# Designing a minibinder against a Streptomyces RidA family protein

The target is a RidA family protein from Streptomyces.

Target sequence: MADLTHITGQAPHLPGAVRAGDLIVTSGIVDPAIFQDVPPPSFRDQAQAALAQLLSFVTEAGGSADSVLRVEAYIGRAEDHSEWNEVYTAVWPVPGPARTTVVTSFAIPGIKIEMQAIAVRS

Starting minibinder sequence: SEDEEALARLRRIKARILELLREHPYLLTSDEQFELTVLLVRADRVLRKRPGIVSEMSGEEAAEIERIVENAARELKAGKKRRRARRAAQ

The two are predicted to dock like this:
């Protein structure tokens, strides 16, 4: 059976990533500043920081931006979709990962974007 | 060799970026985190290529990137970003 490797994440019960063999999956990743700042950061700030954290976890698990297979993103407002595309395409300007973005409500107040990825070791 | 030295520098840059992003994310601005992420992606792309093709990043570019990373680390030590985190915690 494949052994699991857990990358320390944003909370004790939310690993940054879990690896089994070559497969890497992340938890839902948010801008860590939402737990520190009194007013929530802007959408753009949250998208940039969450993507930075996401890729740091994938990288620590043995992957890279180019070995990300899929990105799932959850945004609080449809009008933020174009700004998310700007942040996203700065990392993946080519075809990039398989992708889903949906509008949703969040369990924690202040979150404007949350994201997760499936990647492989590279 | 020159390629081996470039690869070693890129590995140090990658490791340093990961330290900054993992250890003190609250103390970096979103722009700093994103700039470091773009640099991480660039370094990874070079590191995965065959050794004979490694020099996409010049020695001058690698040195400049290393300065950017170390300046960010110094700002964190000087407490400029920690003051924002402490204010939010109080």

All structures and binding effects described here are predicted by computation, and none has been measured in a laboratory.

## Helix 2 and the loop before it

The first design combines F34W and V41T, and it scores far below the starting binder. In the starting complex, binder Phe34 lies against the target's Gln48, Val87, Ala90 and Val91, while binder Val41 rests on target Ala65. The mutant cannot be placed reliably on the target. Tryptophan may crowd the first site, or threonine may be too polar for the second, but the pair does not tell us which.

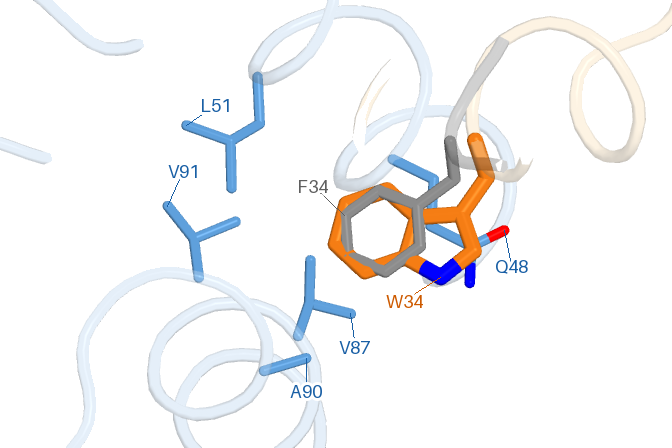
F34W near target Gln48, Val87, Ala90 and Val91, with the old side chain in gray, the new one in orange and target residues in blue. Dashes in these pictures mark polar contacts in a single prediction; a bond that most other predictions lack is treated as absent in the text.

R45D with R48K is strongly disfavored by the calculation. Both binder arginines form salt bridges with target Asp66, and Arg45 also donates a hydrogen bond to the backbone of target Val91. Lysine keeps a positive charge, but aspartate brings a negative one toward Asp66. Repulsion could explain why no dependable complex emerges.

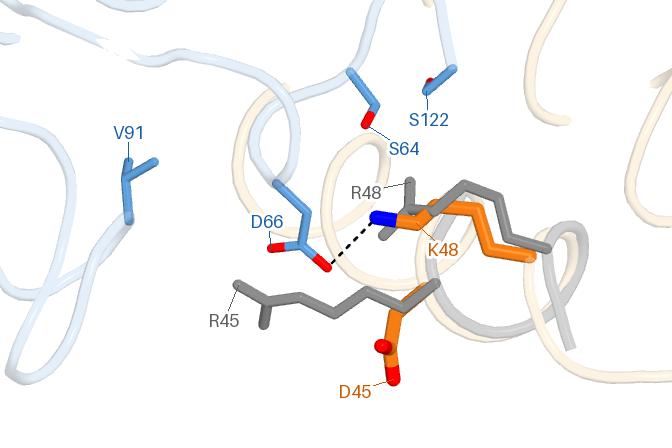
R45D and R48K with target Ser64, Asp66, Val91 and Ser122.

With Y26L, the modelled interface improves. In the binder loop before helix 2, Tyr26 touches target Pro32 and Gln36. Leucine keeps both contacts and adds Ala33, suggesting that a compact, branched hydrocarbon fits this largely nonpolar patch better than an aromatic ring does. This becomes the best design so far, and Leu26 is carried forward.

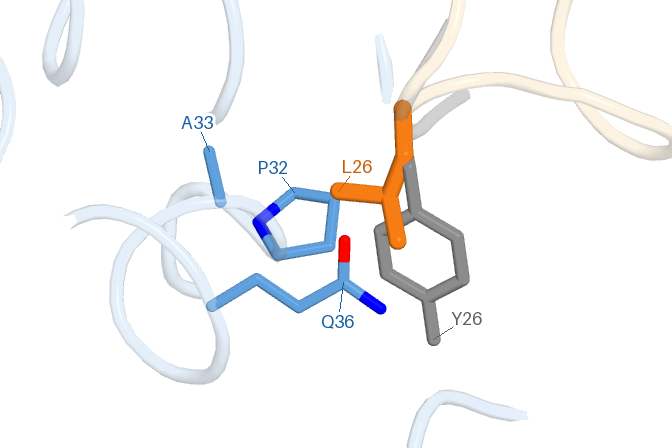
Y26L beside target Pro32, Ala33 and Gln36.

The next design, R45W with R48M, scores below the best design so far. At binder position 45, tryptophan only grazes target Asp66, and the salt bridge is gone. Binder Arg48, which in the Leu26 design hydrogen-bonds to target Ser122 and the backbone of Gly63, gives way to a methionine lying against Asp66. Neutral, hydrophobic side chains are probably poor partners for this exposed carboxylate.

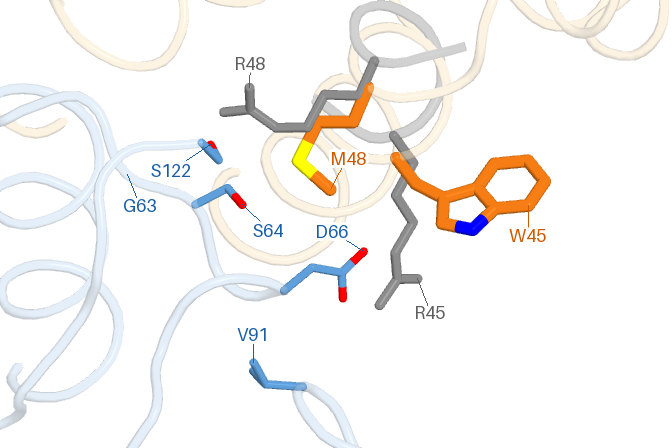
R45W and R48M with target Gly63, Asp66, Val91 and Ser122.

## Helix 1 and nearby positions on helix 2

R22Y together with Q33R is computed to be highly unfavorable. On helix 1, binder Arg22 forms a salt bridge with target Glu60, hydrogen-bonds to the backbone of Thr8, and lies along Ser56 and Phe57. On helix 2, binder Gln33 sits against target Ala49. Tyrosine cannot supply the salt bridge, and arginine may be too long for position 33. The model finds no convincing arrangement for this pair.

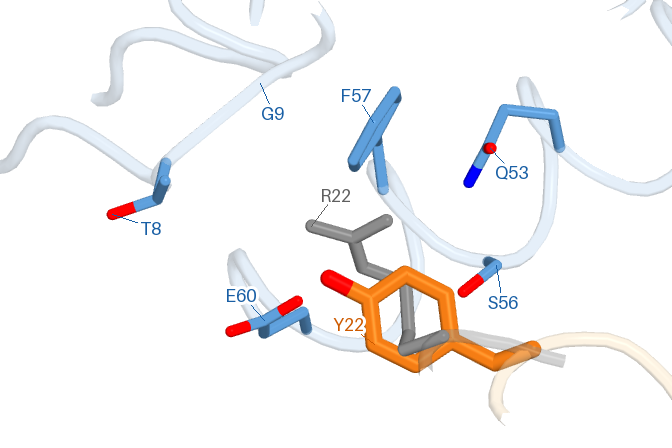
R22Y near target Thr8, Ser56, Phe57 and Glu60.

R22S alone is also inferior by the score. The short serine hardly reaches target Glu60 and loses the arginine's other contacts, while binder Leu26 loses touch with target Gln36. This single mutation suggests that position 22 benefits from both the reach and the charge of arginine.

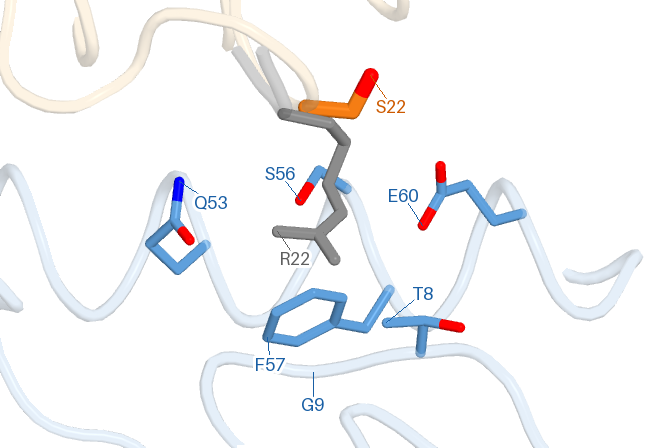
R22S near target Thr8, Ser56, Phe57 and Glu60.

A design carrying K14S and A43I scores above the best design so far. Binder Lys14 only brushes target Thr59, and serine makes no lasting contact. Position 43 on helix 2 has no persistent target partner as either alanine or isoleucine, and binder Leu21 actually loses its contact with target Ser56. The contacts therefore do not explain the gain. Both mutations are kept, with neither earning separate credit.

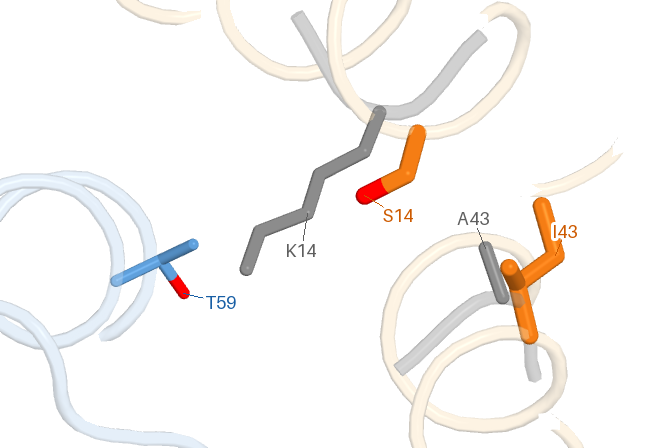
K14S and A43I, with target Thr59.

## The two ends of helix 2

The modelled interface deteriorates with D44R. Binder Asp44 hydrogen-bonds to target Ser64 but lies near the like charge of Asp66, so reversing its charge might seem helpful. The arginine, however, forms no salt bridge with Asp66 and instead reaches target Thr59 and the backbone of Gly63. These new contacts apparently fail to make up for what the shorter side chain provides.

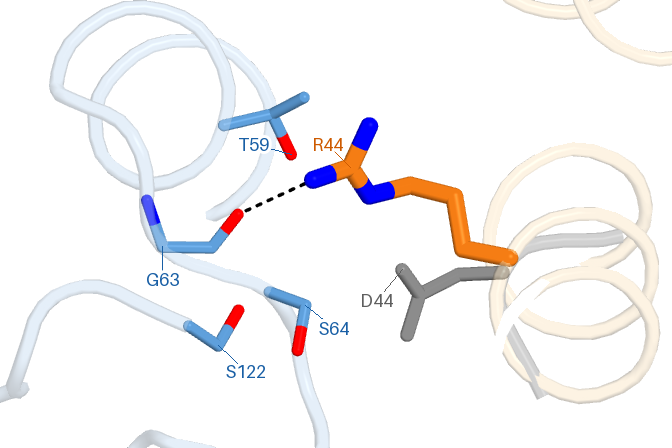
D44R with target Thr59, Gly63, Ser64 and Ser122.

L26M paired with R50L is disfavored by the calculation. Binder Met26 touches the same target residues as leucine, namely Pro32, Ala33 and Gln36. Position 50, in the binder loop after helix 2, has no regular target contact before or after. A salt bridge even appears between binder Arg84 and target Asp31, so the contacts offer no clear reason for the decline.

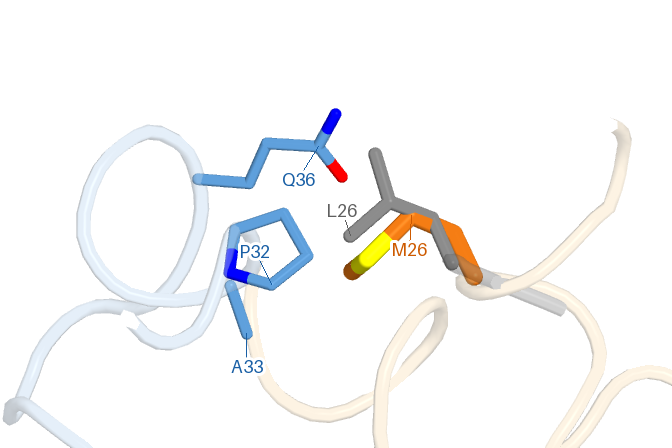
L26M beside target Pro32, Ala33 and Gln36.

Combining R45N and R50H gives a design that is inferior by the score. Binder Asn45 scarcely meets target Asp66, and both the salt bridge and the hydrogen bond to target Val91 disappear. Binder His50 stays clear of the target, while Leu21 regains target Ser56. Position 45 is the likelier cause, since asparagine is polar but lacks the length and charge of arginine.

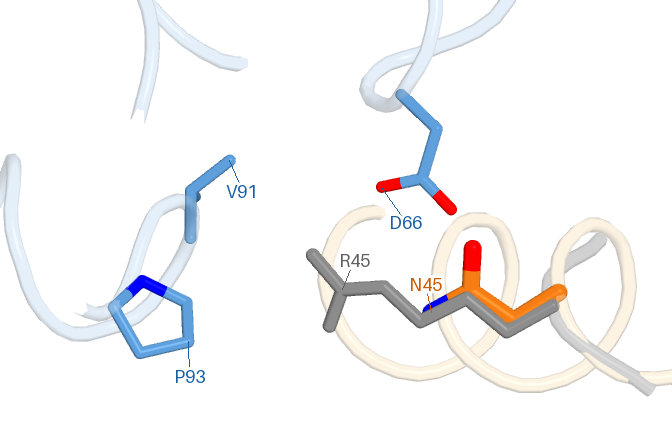
R45N with target Asp66, Val91 and Pro93.

## Helix 1 and positions away from the target

L21F scores far below the best design so far. Binder Leu21 takes part in a backbone hydrogen bond with target Gln53, an interaction that phenylalanine could in principle keep. Yet the mutant has no trustworthy predicted position on the target. The larger ring may disturb how helix 1 sits against the target or the rest of the binder.

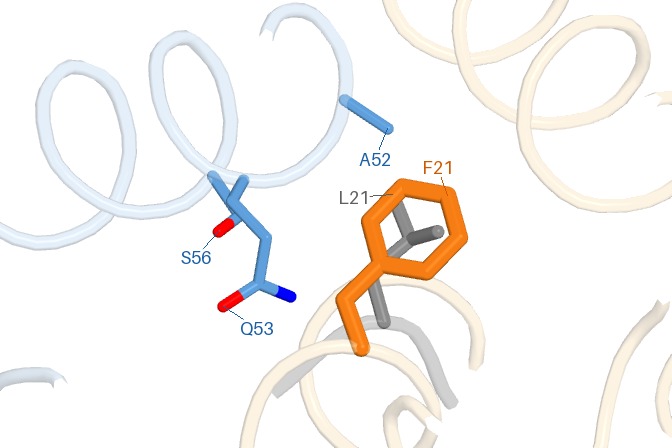
L21F near target Ala52, Gln53 and Ser56.

R16K with L76V is favored by the calculation. Neither binder position, on helix 1 and helix 3 respectively, holds a contact with the target before or after. Elsewhere, binder Arg22 now packs against its salt-bridge partner, target Glu60, while binder Asp31 comes near the like charge of target Asp45. A small shift in the binder's seating is possible, though the contacts do not establish a cause. Both mutations join the best design so far.

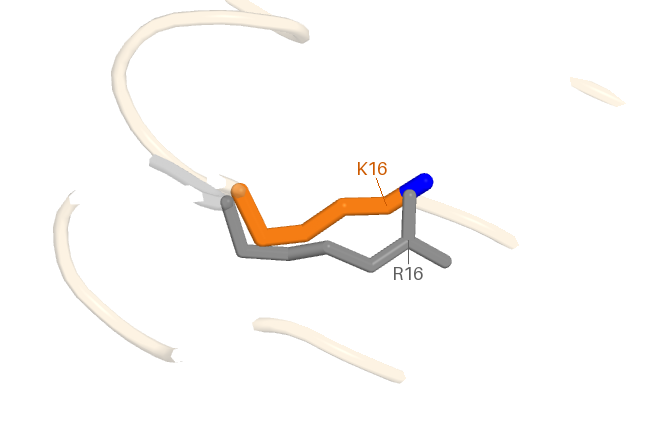
R16K, with no target residue close enough to be drawn.

L39S and S55G together leave the score essentially unchanged. These binder positions, in helix 2 and the following loop, make no sustained target contact in either form. Binder Leu40 picks up target Thr59, and binder Asp31 moves away from target Asp45, without a net benefit. The pair is not adopted.

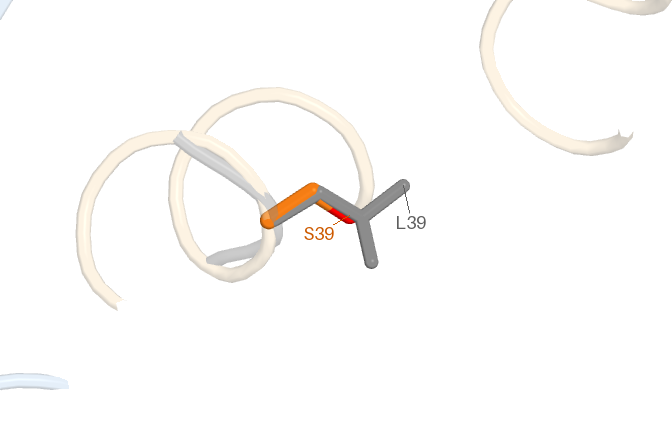
L39S, with no target residue close enough to be drawn.

## The hydrophobic contacts and their charged neighbors

With L26D and F34W, the modelled interface deteriorates sharply. Binder Asp26 gives up the target patch of Pro32, Ala33 and Gln36, as might be expected of a charged group on a mostly nonpolar surface. Binder Trp34 gains target Leu51 but loses Ala90. Binder Ser30 also loses its hydrogen bonds to target Asp45 and Gln48, and binder Thr37 parts from target Leu55. Helix 2 seems to be shifted, although either mutation could be responsible.

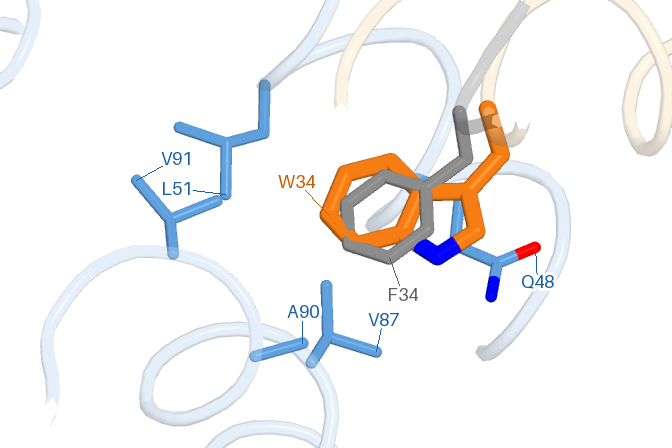
F34W among target Gln48, Leu51, Val87, Ala90 and Val91.

L21A plus D44E is computed to be very unfavorable, and no reliable complex is obtained. Alanine removes most of the side chain at binder position 21, beside target Gln53. Glutamate lengthens binder residue 44 while keeping a negative charge near target Asp66. Taken with L21F, this hints that position 21 needs a side chain of about leucine's size, but the second mutation leaves that uncertain.

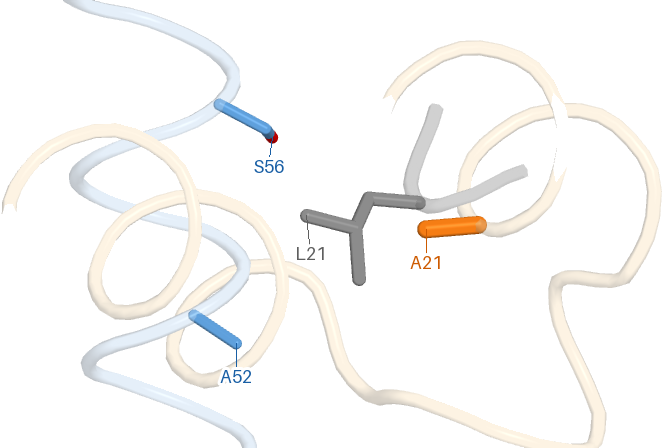
L21A near target Ala52 and Ser56, with the variant laid onto the earlier design's pose.

The design with D31L and R45L is far inferior by the score. Leucine at binder position 31 removes a negative charge near target Asp45, but leucine at 45 can form neither the salt bridge to target Asp66 nor the hydrogen bond to Val91. The binder's placement becomes uncertain, so any relief of repulsion is plausibly outweighed by the loss of the arginine.

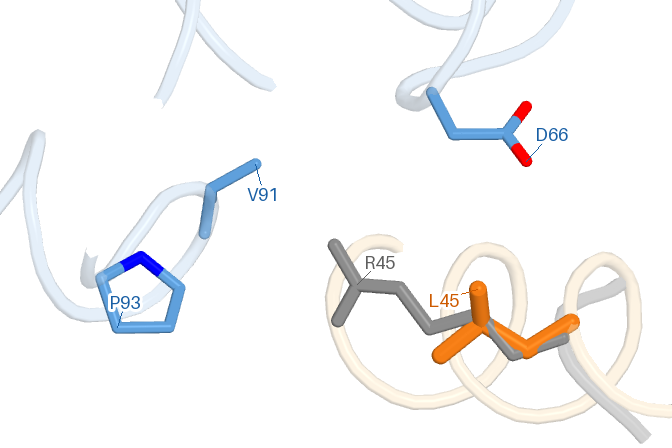
R45L with target Asp66, Val91 and Pro93.

## Noncontacting positions on helices 1 and 2

On its own, L39S scores about level with the best design so far and is not kept. Binder position 39 again stays off the target. Binder Leu21 and Leu40 gain contacts with target Ser56 and Thr59 respectively, and binder Asp31 draws away from target Asp45. Extra contacts evidently need not bring stronger predicted binding.

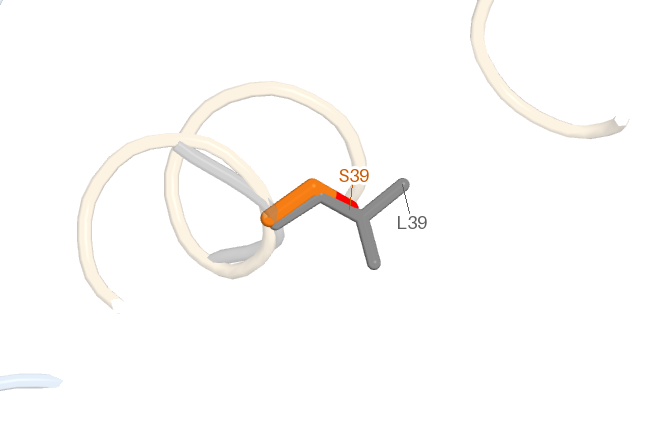
L39S, with no target residue near enough to show.

E5A is computed to be roughly neutral and is likewise left out. Near the start of binder helix 1, neither glutamate nor alanine engages the target. A new contact between binder Arg50 and target Asp66 makes no appreciable difference.

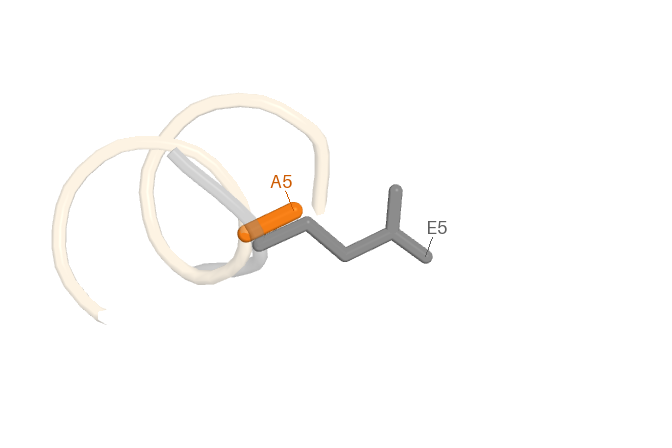
E5A, with no target residue near enough to show.

## What this target wants from a binder

The best design overall carries K14S, R16K, Y26L, A43I and L76V. It scores far above the starting binder, and its interface is predicted with confidence.

Final minibinder sequence: SEDEEALARLRRISAKILELLREHPLLLTSDEQFELTVLLVRIDRVLRKRPGIVSEMSGEEAAEIERIVENAAREVKAGKKRRRARRAAQ

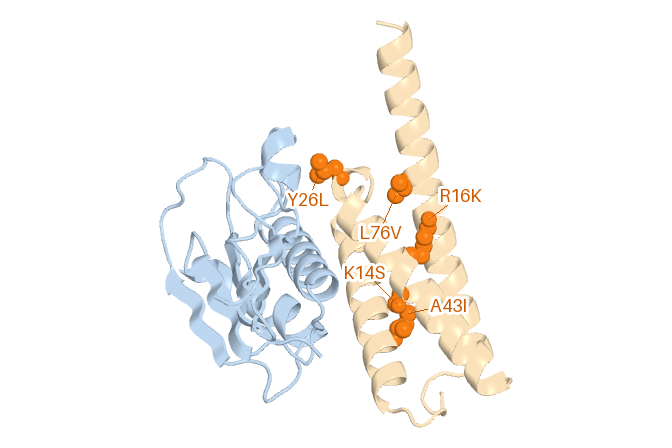
The whole final complex, with the target in pale blue, the binder in pale orange and side chains that differ from the start as orange spheres.

The predictions favor a binder whose first two helices present well-fitted hydrophobic side chains flanked by arginines. Leucine is preferred to tyrosine at binder position 26, against target Pro32, Ala33 and Gln36, and leucine is also favored at 21, beside Gln53. Binder Phe34 covers target Val87, Ala90 and Val91. Binder Leu18, Thr37 and Val41 extend the packing, and Ser30 hydrogen-bonds to target Asp45 and Gln48, though none of these is tested alone.

The calculation also favors long, positive side chains at binder positions 22 and 45, facing target Glu60 and Asp66. The evidence is direct for Arg22, whereas every unfavorable replacement of Arg45 comes with a second mutation.

The changes to avoid are phenylalanine at binder position 21, serine at 22 and arginine at 44. Tryptophan at 34, aspartate at 26 and replacements of Arg48 are suspect on the evidence of paired mutations. Positions outside the interface also deserve attention, since two such pairs improve the predicted binding for reasons the contacts leave open.